Biochemist: The target is a metalloprotease from an unclassified Curtobacterium, possibly just one domain: MQILVRRSGGFAGLTRGWRIDTDADPDGWSDLVDAVPRAARQPQAPVPDDYVWTITVASTTVRVPGRALDGPLAALVERVRTEGEPD

The starting nanobody is: QVQLVESGGGLVQAGGSLRLSCAASGFTFDSALMGWYRQAPGKEREFVAAIRLSDGTTYYADSVKGRFTISRDNAKNTVYLQMNSLKPEDTAVYYCAVALERRYPIDGYYIYWGQGTQVTVSS

In silico complex, binder last:
Amino acid sequence: MQILVRRSGGFAGLTRGWRIDTDADPDGWSDLVDAVPRAARQPQAPVPDDYVWTITVASTTVRVPGRALDGPLAALVERVRTEGEPD
Amino acid sequence: QVQLVESGGGLVQAGGSLRLSCAASGFTFDSALMGWYRQAPGKEREFVAAIRLSDGTTYYADSVKGRFTISRDNAKNTVYLQMNSLKPEDTAVYYCAVALERRYPIDGYYIYWGQGTQVTVSS
């Protein structure tokens, strides 16, 4: 399963992305990836003057301002950036 | 405290030029990203140009690329926006801005704004 993380917007409109395939540790990702459907059911208002984080797992995409990333979503993003690769 | 003071705005004919200045204080100048946004009446504030003060890397909105040049003078804690080939659609209040890094809860920034300077380009 592929996870895509993108950081966009912000000052100057810079975009960066990361990706990972979870096939090497599918059970180790399950709790983190479950945060994405839960976040999709709780949409966040746009926040001016912050990065917007776009997280895609399978067919589910959520867009969250950086100030509004909760613990599980922030942990997912950080793990994708640490263990994954630039996209 | 962060202070940003813009100057250099005014009225100019289409095809003309203006140079904006933004004097900055209250932060470590060489670690920031500084630049310009503009807001025309009835529109949202939009990005114009930015410069990373540590290395001079520049960024431009597509609408101004090739016509505007952002620069810095670190000795004077000042950034400049040279605006050439001005068009009536460049008419706006131009805001100097600085982005200082935020590390928690995740990578981000704190943004601070100047009071703005009016640029009016007549046809």
């Amino acid at each position: 399963m592929q996870i895509l993380v993108r950081r966009s917007g912000g000052f100057a409109g810079l975009t960066r992305g990361w990706r990972i395939d979870t096939d090497a540790d599918p059970d180790g990702w399950s709790d983190l990836v479950d945060a994405v459907p839960r976040a999709a059911r709780q949409p966040q208002a746009p926040v001016p003057d912050d990065y917007v984080w776009t997280i895609t797992v399978a067919s589910t995409t959520v867009r969250v301002p950086g100030r509004a990333l909760d613990g599980p979503l922030a942990a997912l993003v950080e793990r994708v950036r640490t263990e994954g690769e630039p996209d | 405290q962060v202070q940003l003071v813009e100057s250099g705005g005014g009225l100019v004919q289409a095809g003309g030029s203006l140079r904006l200045s933004c004097a900055a204080s209250g932060f470590t100048f060489d670690s920031a990203l500084m630049g310009w946004y503009r807001q025309a009446p009835g529109k949202e504030r939009e990005f114009v140009a930015a410069i990373r003060l540590s290395d001079g890397t520049t960024y431009y909105a597509d609408s101004v690329k090739g016509r505007f040049t952002i620069s810095r003078d670190n000795a004077k804690n000042t950034v400049y926006l040279q605006m050439n080939s001005l068009k009536p659609e460049d008419t706006a209040v131009y805001y100097c801005a600085v982005a200082l890094e935020r590390r928690y809860p995740i990578d981000g920034y704190y943004i601070y704004w100047g009071q703005g300077t009016q640029v009016t380009v007549s046809s």

Structural biologist: Every structure here is computed, and every effect comes from comparing predicted interfaces rather than from measurement.

Biochemist: The first step makes G108S and Y109Q in the binder's CDR3. G108 grazes target D50 and Y51, while Y109 lies against G10, F11 and D49 through Y51. In which direction does the pair push binding?

Structural biologist: Upward, by prediction, making this the current lead. S108 rests on target G66 and R67, and Q109 hydrogen-bonds to Y51. Binder R102 loses its salt bridge to target D50 but escapes the like-charged R67. A better polar fit may explain the gain, though neither mutation is isolated.

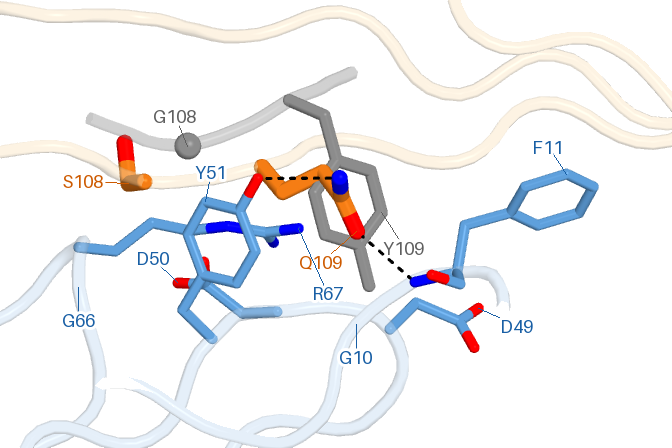
Y109Q and G108S, with old side chains gray and new ones orange, beside target F11, D50, Y51, G66 and R67 in blue. Each close-up shows one of several predicted models, with close polar atoms joined by dashes; the description keeps to bonds found in a majority of the models.

Biochemist: Next come M34W, E101V and D107I. M34 skims target F11, E101 touches Y51, and D107 forms salt bridges with R7 and R81. Does binding go down?

Structural biologist: Yes, predicted binding falls sharply, and no reliable pose emerges. Removing the acid that pairs with the target's arginines is a plausible cause, but the other mutations may contribute.

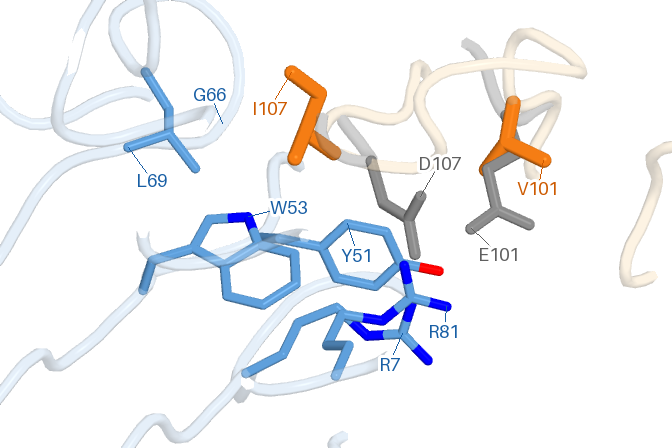
D107I and E101V with target R7, Y51, W53 and R81.

Biochemist: Take L33Y, A99F and P105R. L33 and A99 contact target F11, and P105 meets target D70. What is the consequence for engagement?

Structural biologist: Much weaker engagement is predicted, with the binder's placement uncertain. The aromatic rings may crowd target F11, and losing proline may loosen CDR3.

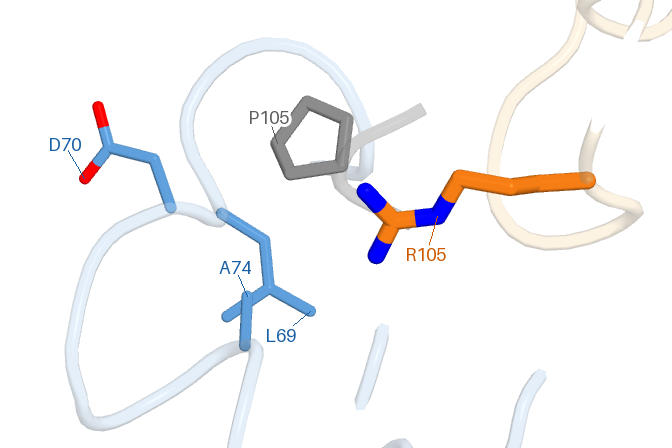
P105R laid onto the earlier design's pose, near target L69, D70 and A74.

Biochemist: Now L33I, I106L and Q109Y. L33 touches target F11, I106 sits against target W53, L69, V77 and E78, and Q109 hydrogen-bonds to target Y51. Which way does binding move?

Structural biologist: Steeply downward in the prediction, with no dependable pose. Leucine and isoleucine differ only in branching, so shape may matter at binder positions 33 or 106, although the tyrosine confounds that reading.

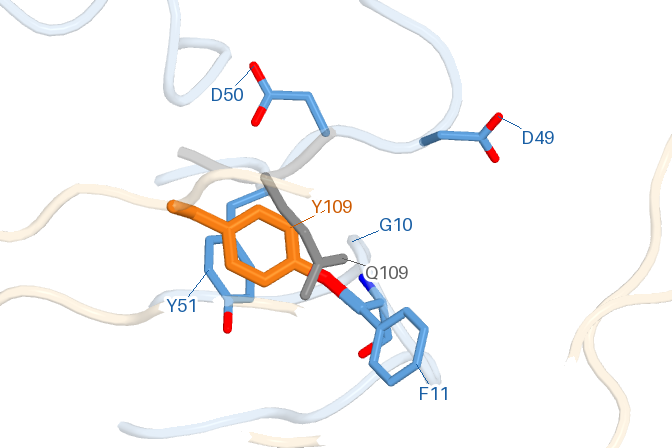
Q109Y beside target G10, F11, D49, D50 and Y51.

Biochemist: Suppose L33I and Q109Y come with S108G, removing the serine that touches target G66 and R67. Does binding drop?

Structural biologist: Yes, a large drop is predicted, again without a trustworthy pose. This is simply the starting sequence plus L33I, and the start does have a defined interface. That points to isoleucine at 33, perhaps because branching near the backbone fits poorly beside target F11.

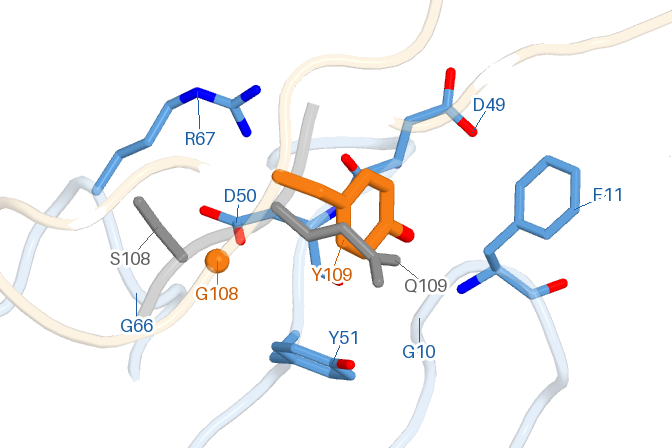
Q109Y and S108G with target F11, D50, Y51, G66 and R67.

Biochemist: Consider L33M, I106F and S108H. The old residues touch, respectively, the target's F11, its W53 patch, and its G66 and R67. What do you expect for engagement?

Structural biologist: Stronger engagement is predicted, and this becomes the current lead. M33 reaches target L14 as well as F11, F106 adds target A74 and R81, and H108 keeps the serine's partners. Broader packing may outweigh the loss of binder D107's salt bridge to target R7, but the credit belongs to the set.

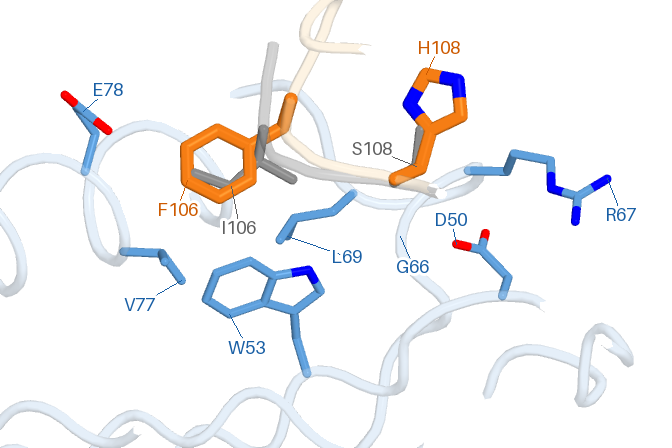
I106F and S108H among target W53, G66, R67, L69, V77 and E78.

Biochemist: What about Y59W in CDR2, with Y110V? Y59 leans on target L14, and Y110 on target R67. Where does that push binding?

Structural biologist: Downward, as modelled. W59 still meets target L14, but V110 hardly reaches R67. The short valine probably cannot replace an aromatic ring lying against arginine, though the tryptophan could also carry a cost.

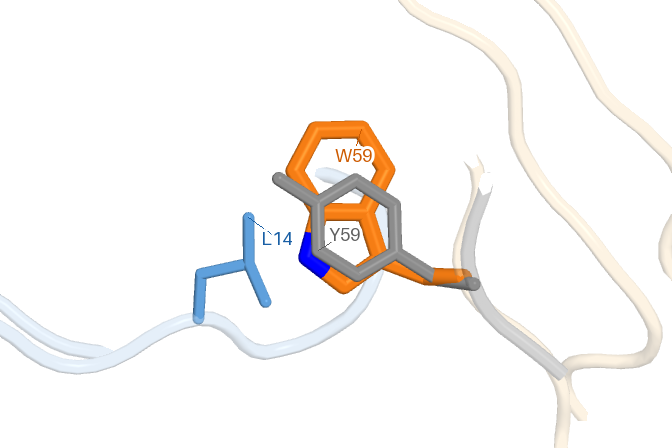
Y59W next to target L14.

Biochemist: This step pairs G35A in CDR1 with F106I. G35 only brushes target F11, while F106 covers target W53, L69, A74, V77, E78 and R81. Does binding decline?

Structural biologist: No, predicted binding rises, and both mutations enter the current lead. A35 now presses against target F11. I106 keeps that patch except for R81, and binder D107 regains its salt bridge to target R7. The added methyl may fill a gap, and the smaller residue at 106 may let the loop settle.

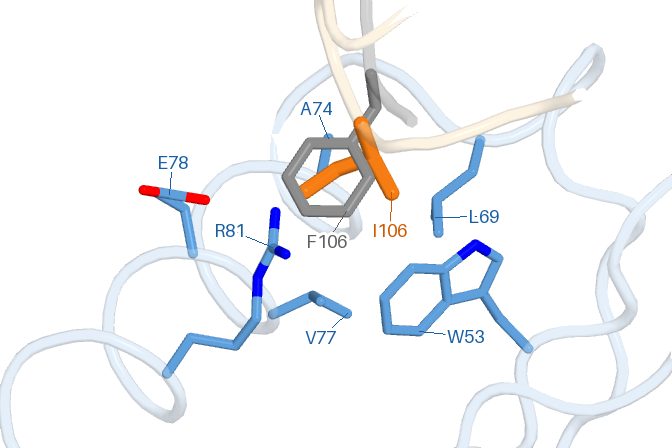
F106I against target W53, L69, A74, V77, E78 and R81.

Biochemist: Then V98M and I111L. V98 has marginal contact with target F11, and I111 rests on target F11 and D49. Predict the effect on engagement.

Structural biologist: Engagement is expected to be far weaker. Both positions keep their partners, while binder Y59 leaves target A12 and binder Q109 loses its hydrogen bond to the target's G9 backbone. These small shifts do not readily explain so large a loss.

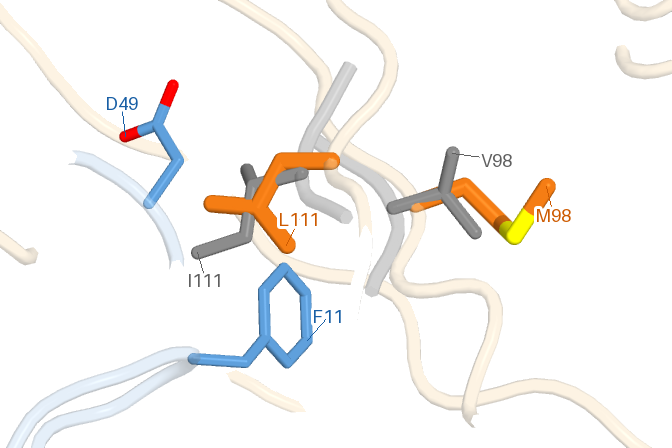
I111L and V98M with target F11 and D49.

Biochemist: Now I111L comes with V98N and D107E. Besides bridging target R7 and R81, D107 contacts Y51 and makes a backbone hydrogen bond to W53. Which direction does binding take?

Structural biologist: Sharply downward, by prediction, leaving no credible pose. Glutamate keeps the charge but is longer, so reach may matter at 107. Either accompanying mutation could also be responsible.

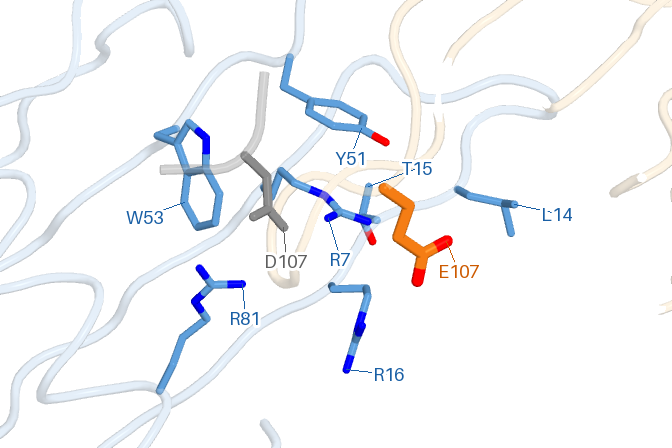
D107E laid onto the earlier design's pose, near target R7, Y51, W53 and R81.

Biochemist: H108I and Y110I both replace residues touching target R67, and H108 also meets target G66. Does binding go down?

Structural biologist: Yes, computed binding is much weaker. I108 keeps those neighbours and adds target D50, but I110 only grazes target D49 and R67. As with valine at 110, losing the ring against the arginine is a likely contributor.

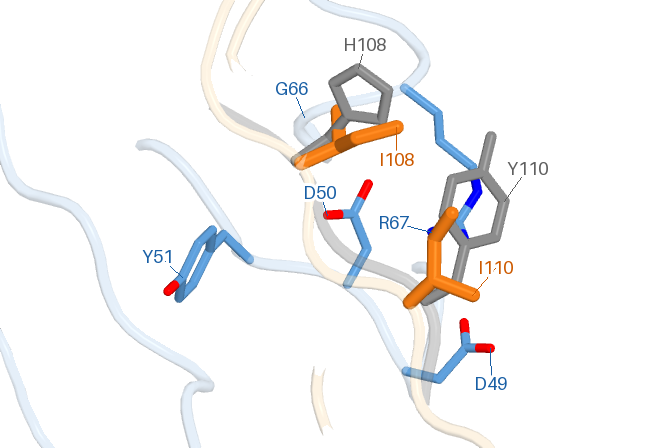
H108I and Y110I beside target D49, D50, G66 and R67.

Biochemist: Next are A97W and V98Q. A97 sits against target F11, which V98 scarcely reaches. What should happen to engagement?

Structural biologist: It is predicted to weaken. W97 still touches target F11, while Q98 makes no lasting contact. F11 trades binder A35 and Y37 for F47, A50 and Y59, suggesting that the bulky tryptophan displaces it within its pocket.

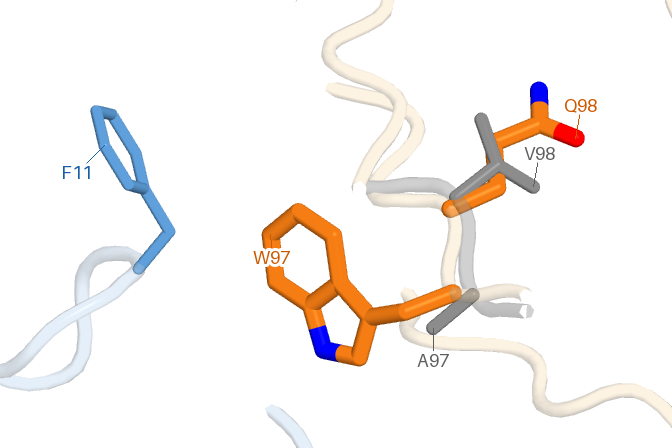
A97W and V98Q with target F11.

Biochemist: And V98Q with Q109F? Q109 hydrogen-bonds to the target's G9 backbone and lies against D50 and Y51. Which way is binding pushed?

Structural biologist: Far downward in the prediction. F109 contacts target G10 and D49 through Y51 and keeps its own backbone hydrogen bonds, but the bond to G9 is gone. Binder Y59 also leaves target A12 and L14. Both glutamine and the original tyrosine offer a polar group that phenylalanine lacks, which may matter, although V98Q could share the blame.

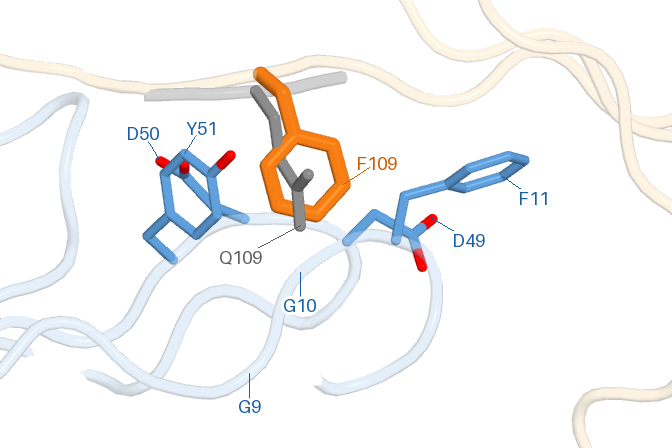
Q109F among target G9, G10, F11, D49, D50 and Y51.

Biochemist: With A97D and P105K, the residues replaced touch target F11 and D70, respectively. Does binding fall?

Structural biologist: Yes, heavily, as modelled, and the pose is unresolved. Burying a charge beside target F11 is probably costly. Lysine might seem to suit target D70, but no reliable structure supports that pairing.

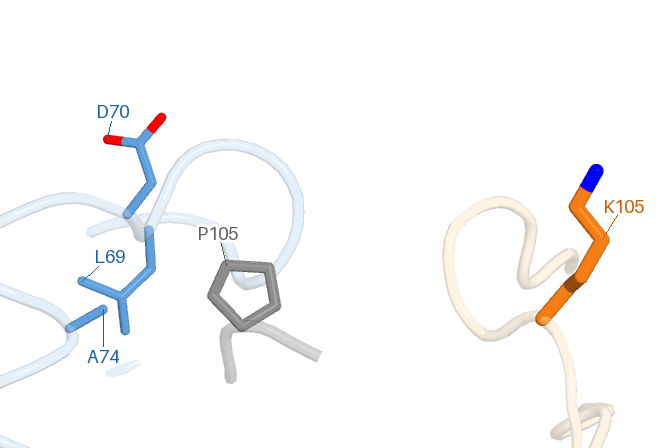
P105K laid onto the earlier design's pose, near target L69, D70 and A74.

Biochemist: Take P105V with I111L, changing the proline on target D70 and the isoleucine on target F11 and D49. What follows for engagement?

Structural biologist: Much weaker predicted engagement. V105 leaves target D70 and only skims A74, E78 and R81, suggesting a shifted loop. L111 keeps its partners, but binder W113 loses its hydrogen bond to target D49. Every variant carrying I111L fares badly, though it never appears alone.

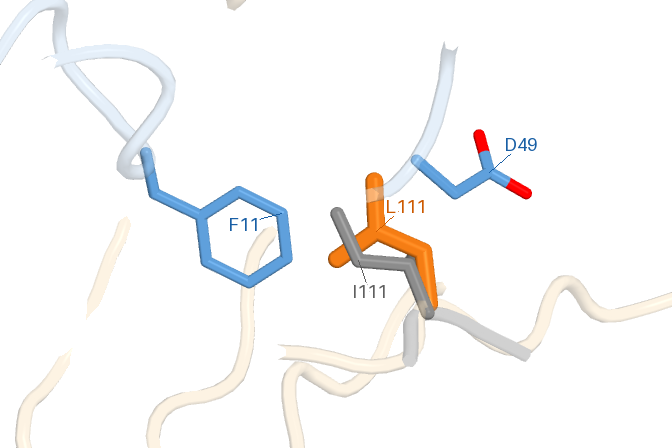
I111L beside target F11 and D49.

Biochemist: Now A97Y and D107L. A97 contacts target F11, and D107 pairs with target R7 and R81. In which direction does binding go?

Structural biologist: Strongly downward, by prediction, without a settled pose. Leucine cannot form those salt bridges, and tyrosine probably crowds the pocket for target F11.

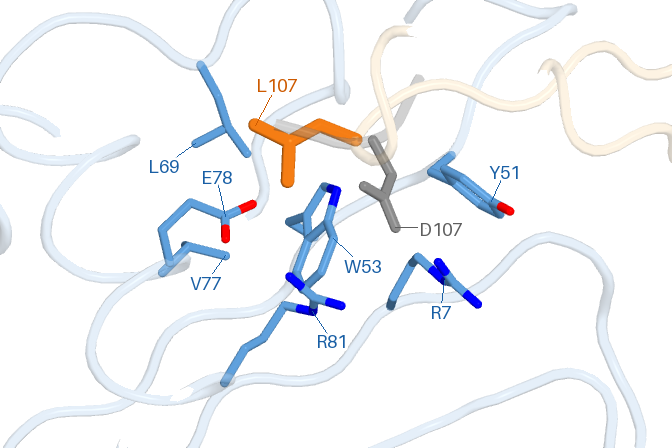
D107L with target R7, Y51, W53 and R81.

Biochemist: Which design comes out best overall?

Structural biologist: The lead from the G35A and F106I step, which is predicted to bind far better than the start and has a confidently modelled interface. Its net mutations are L33M, G35A, G108H and Y109Q: QVQLVESGGGLVQAGGSLRLSCAASGFTFDSAMMAWYRQAPGKEREFVAAIRLSDGTTYYADSVKGRFTISRDNAKNTVYLQMNSLKPEDTAVYYCAVALERRYPIDHQYIYWGQGTQVTVSS

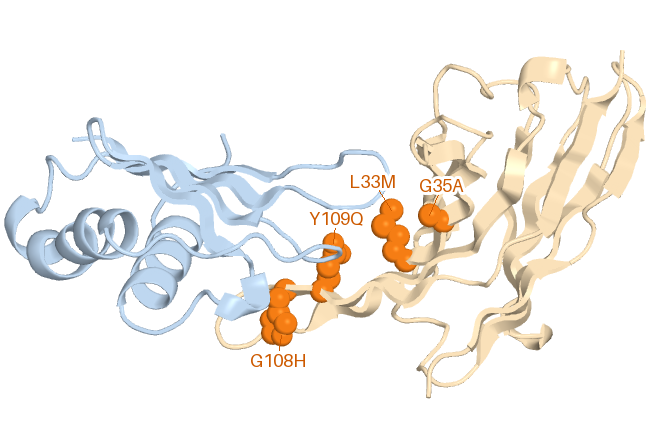
The whole final complex, with the target pale blue, the binder pale orange and side chains that differ from the start as orange spheres.

Biochemist: So what does this target want from a binder?

Structural biologist: The predictions favor a snug hydrophobic pocket around target F11, built from binder M33, Y37 and I111 with small alanines at 35, 97 and 99. Nearby, binder F47 and Y59 cover target A12 and L14.

Along CDR3, they favor proline at 105, isoleucine or phenylalanine at 106 for the target's W53, L69 and V77 patch, and aspartate at 107 for its R7 and R81. Histidine at 108 and tyrosine at 110 lie against target R67, while glutamine at 109 hydrogen-bonds to the target's backbone.

They disfavor isoleucine at 33, bulk or charge at 97, replacing P105 or D107, and losing the polar group at 109 or the ring at 110. Most of these lessons are inferred from combined mutations, but even conservative swaps such as D107E and I111L deserve caution.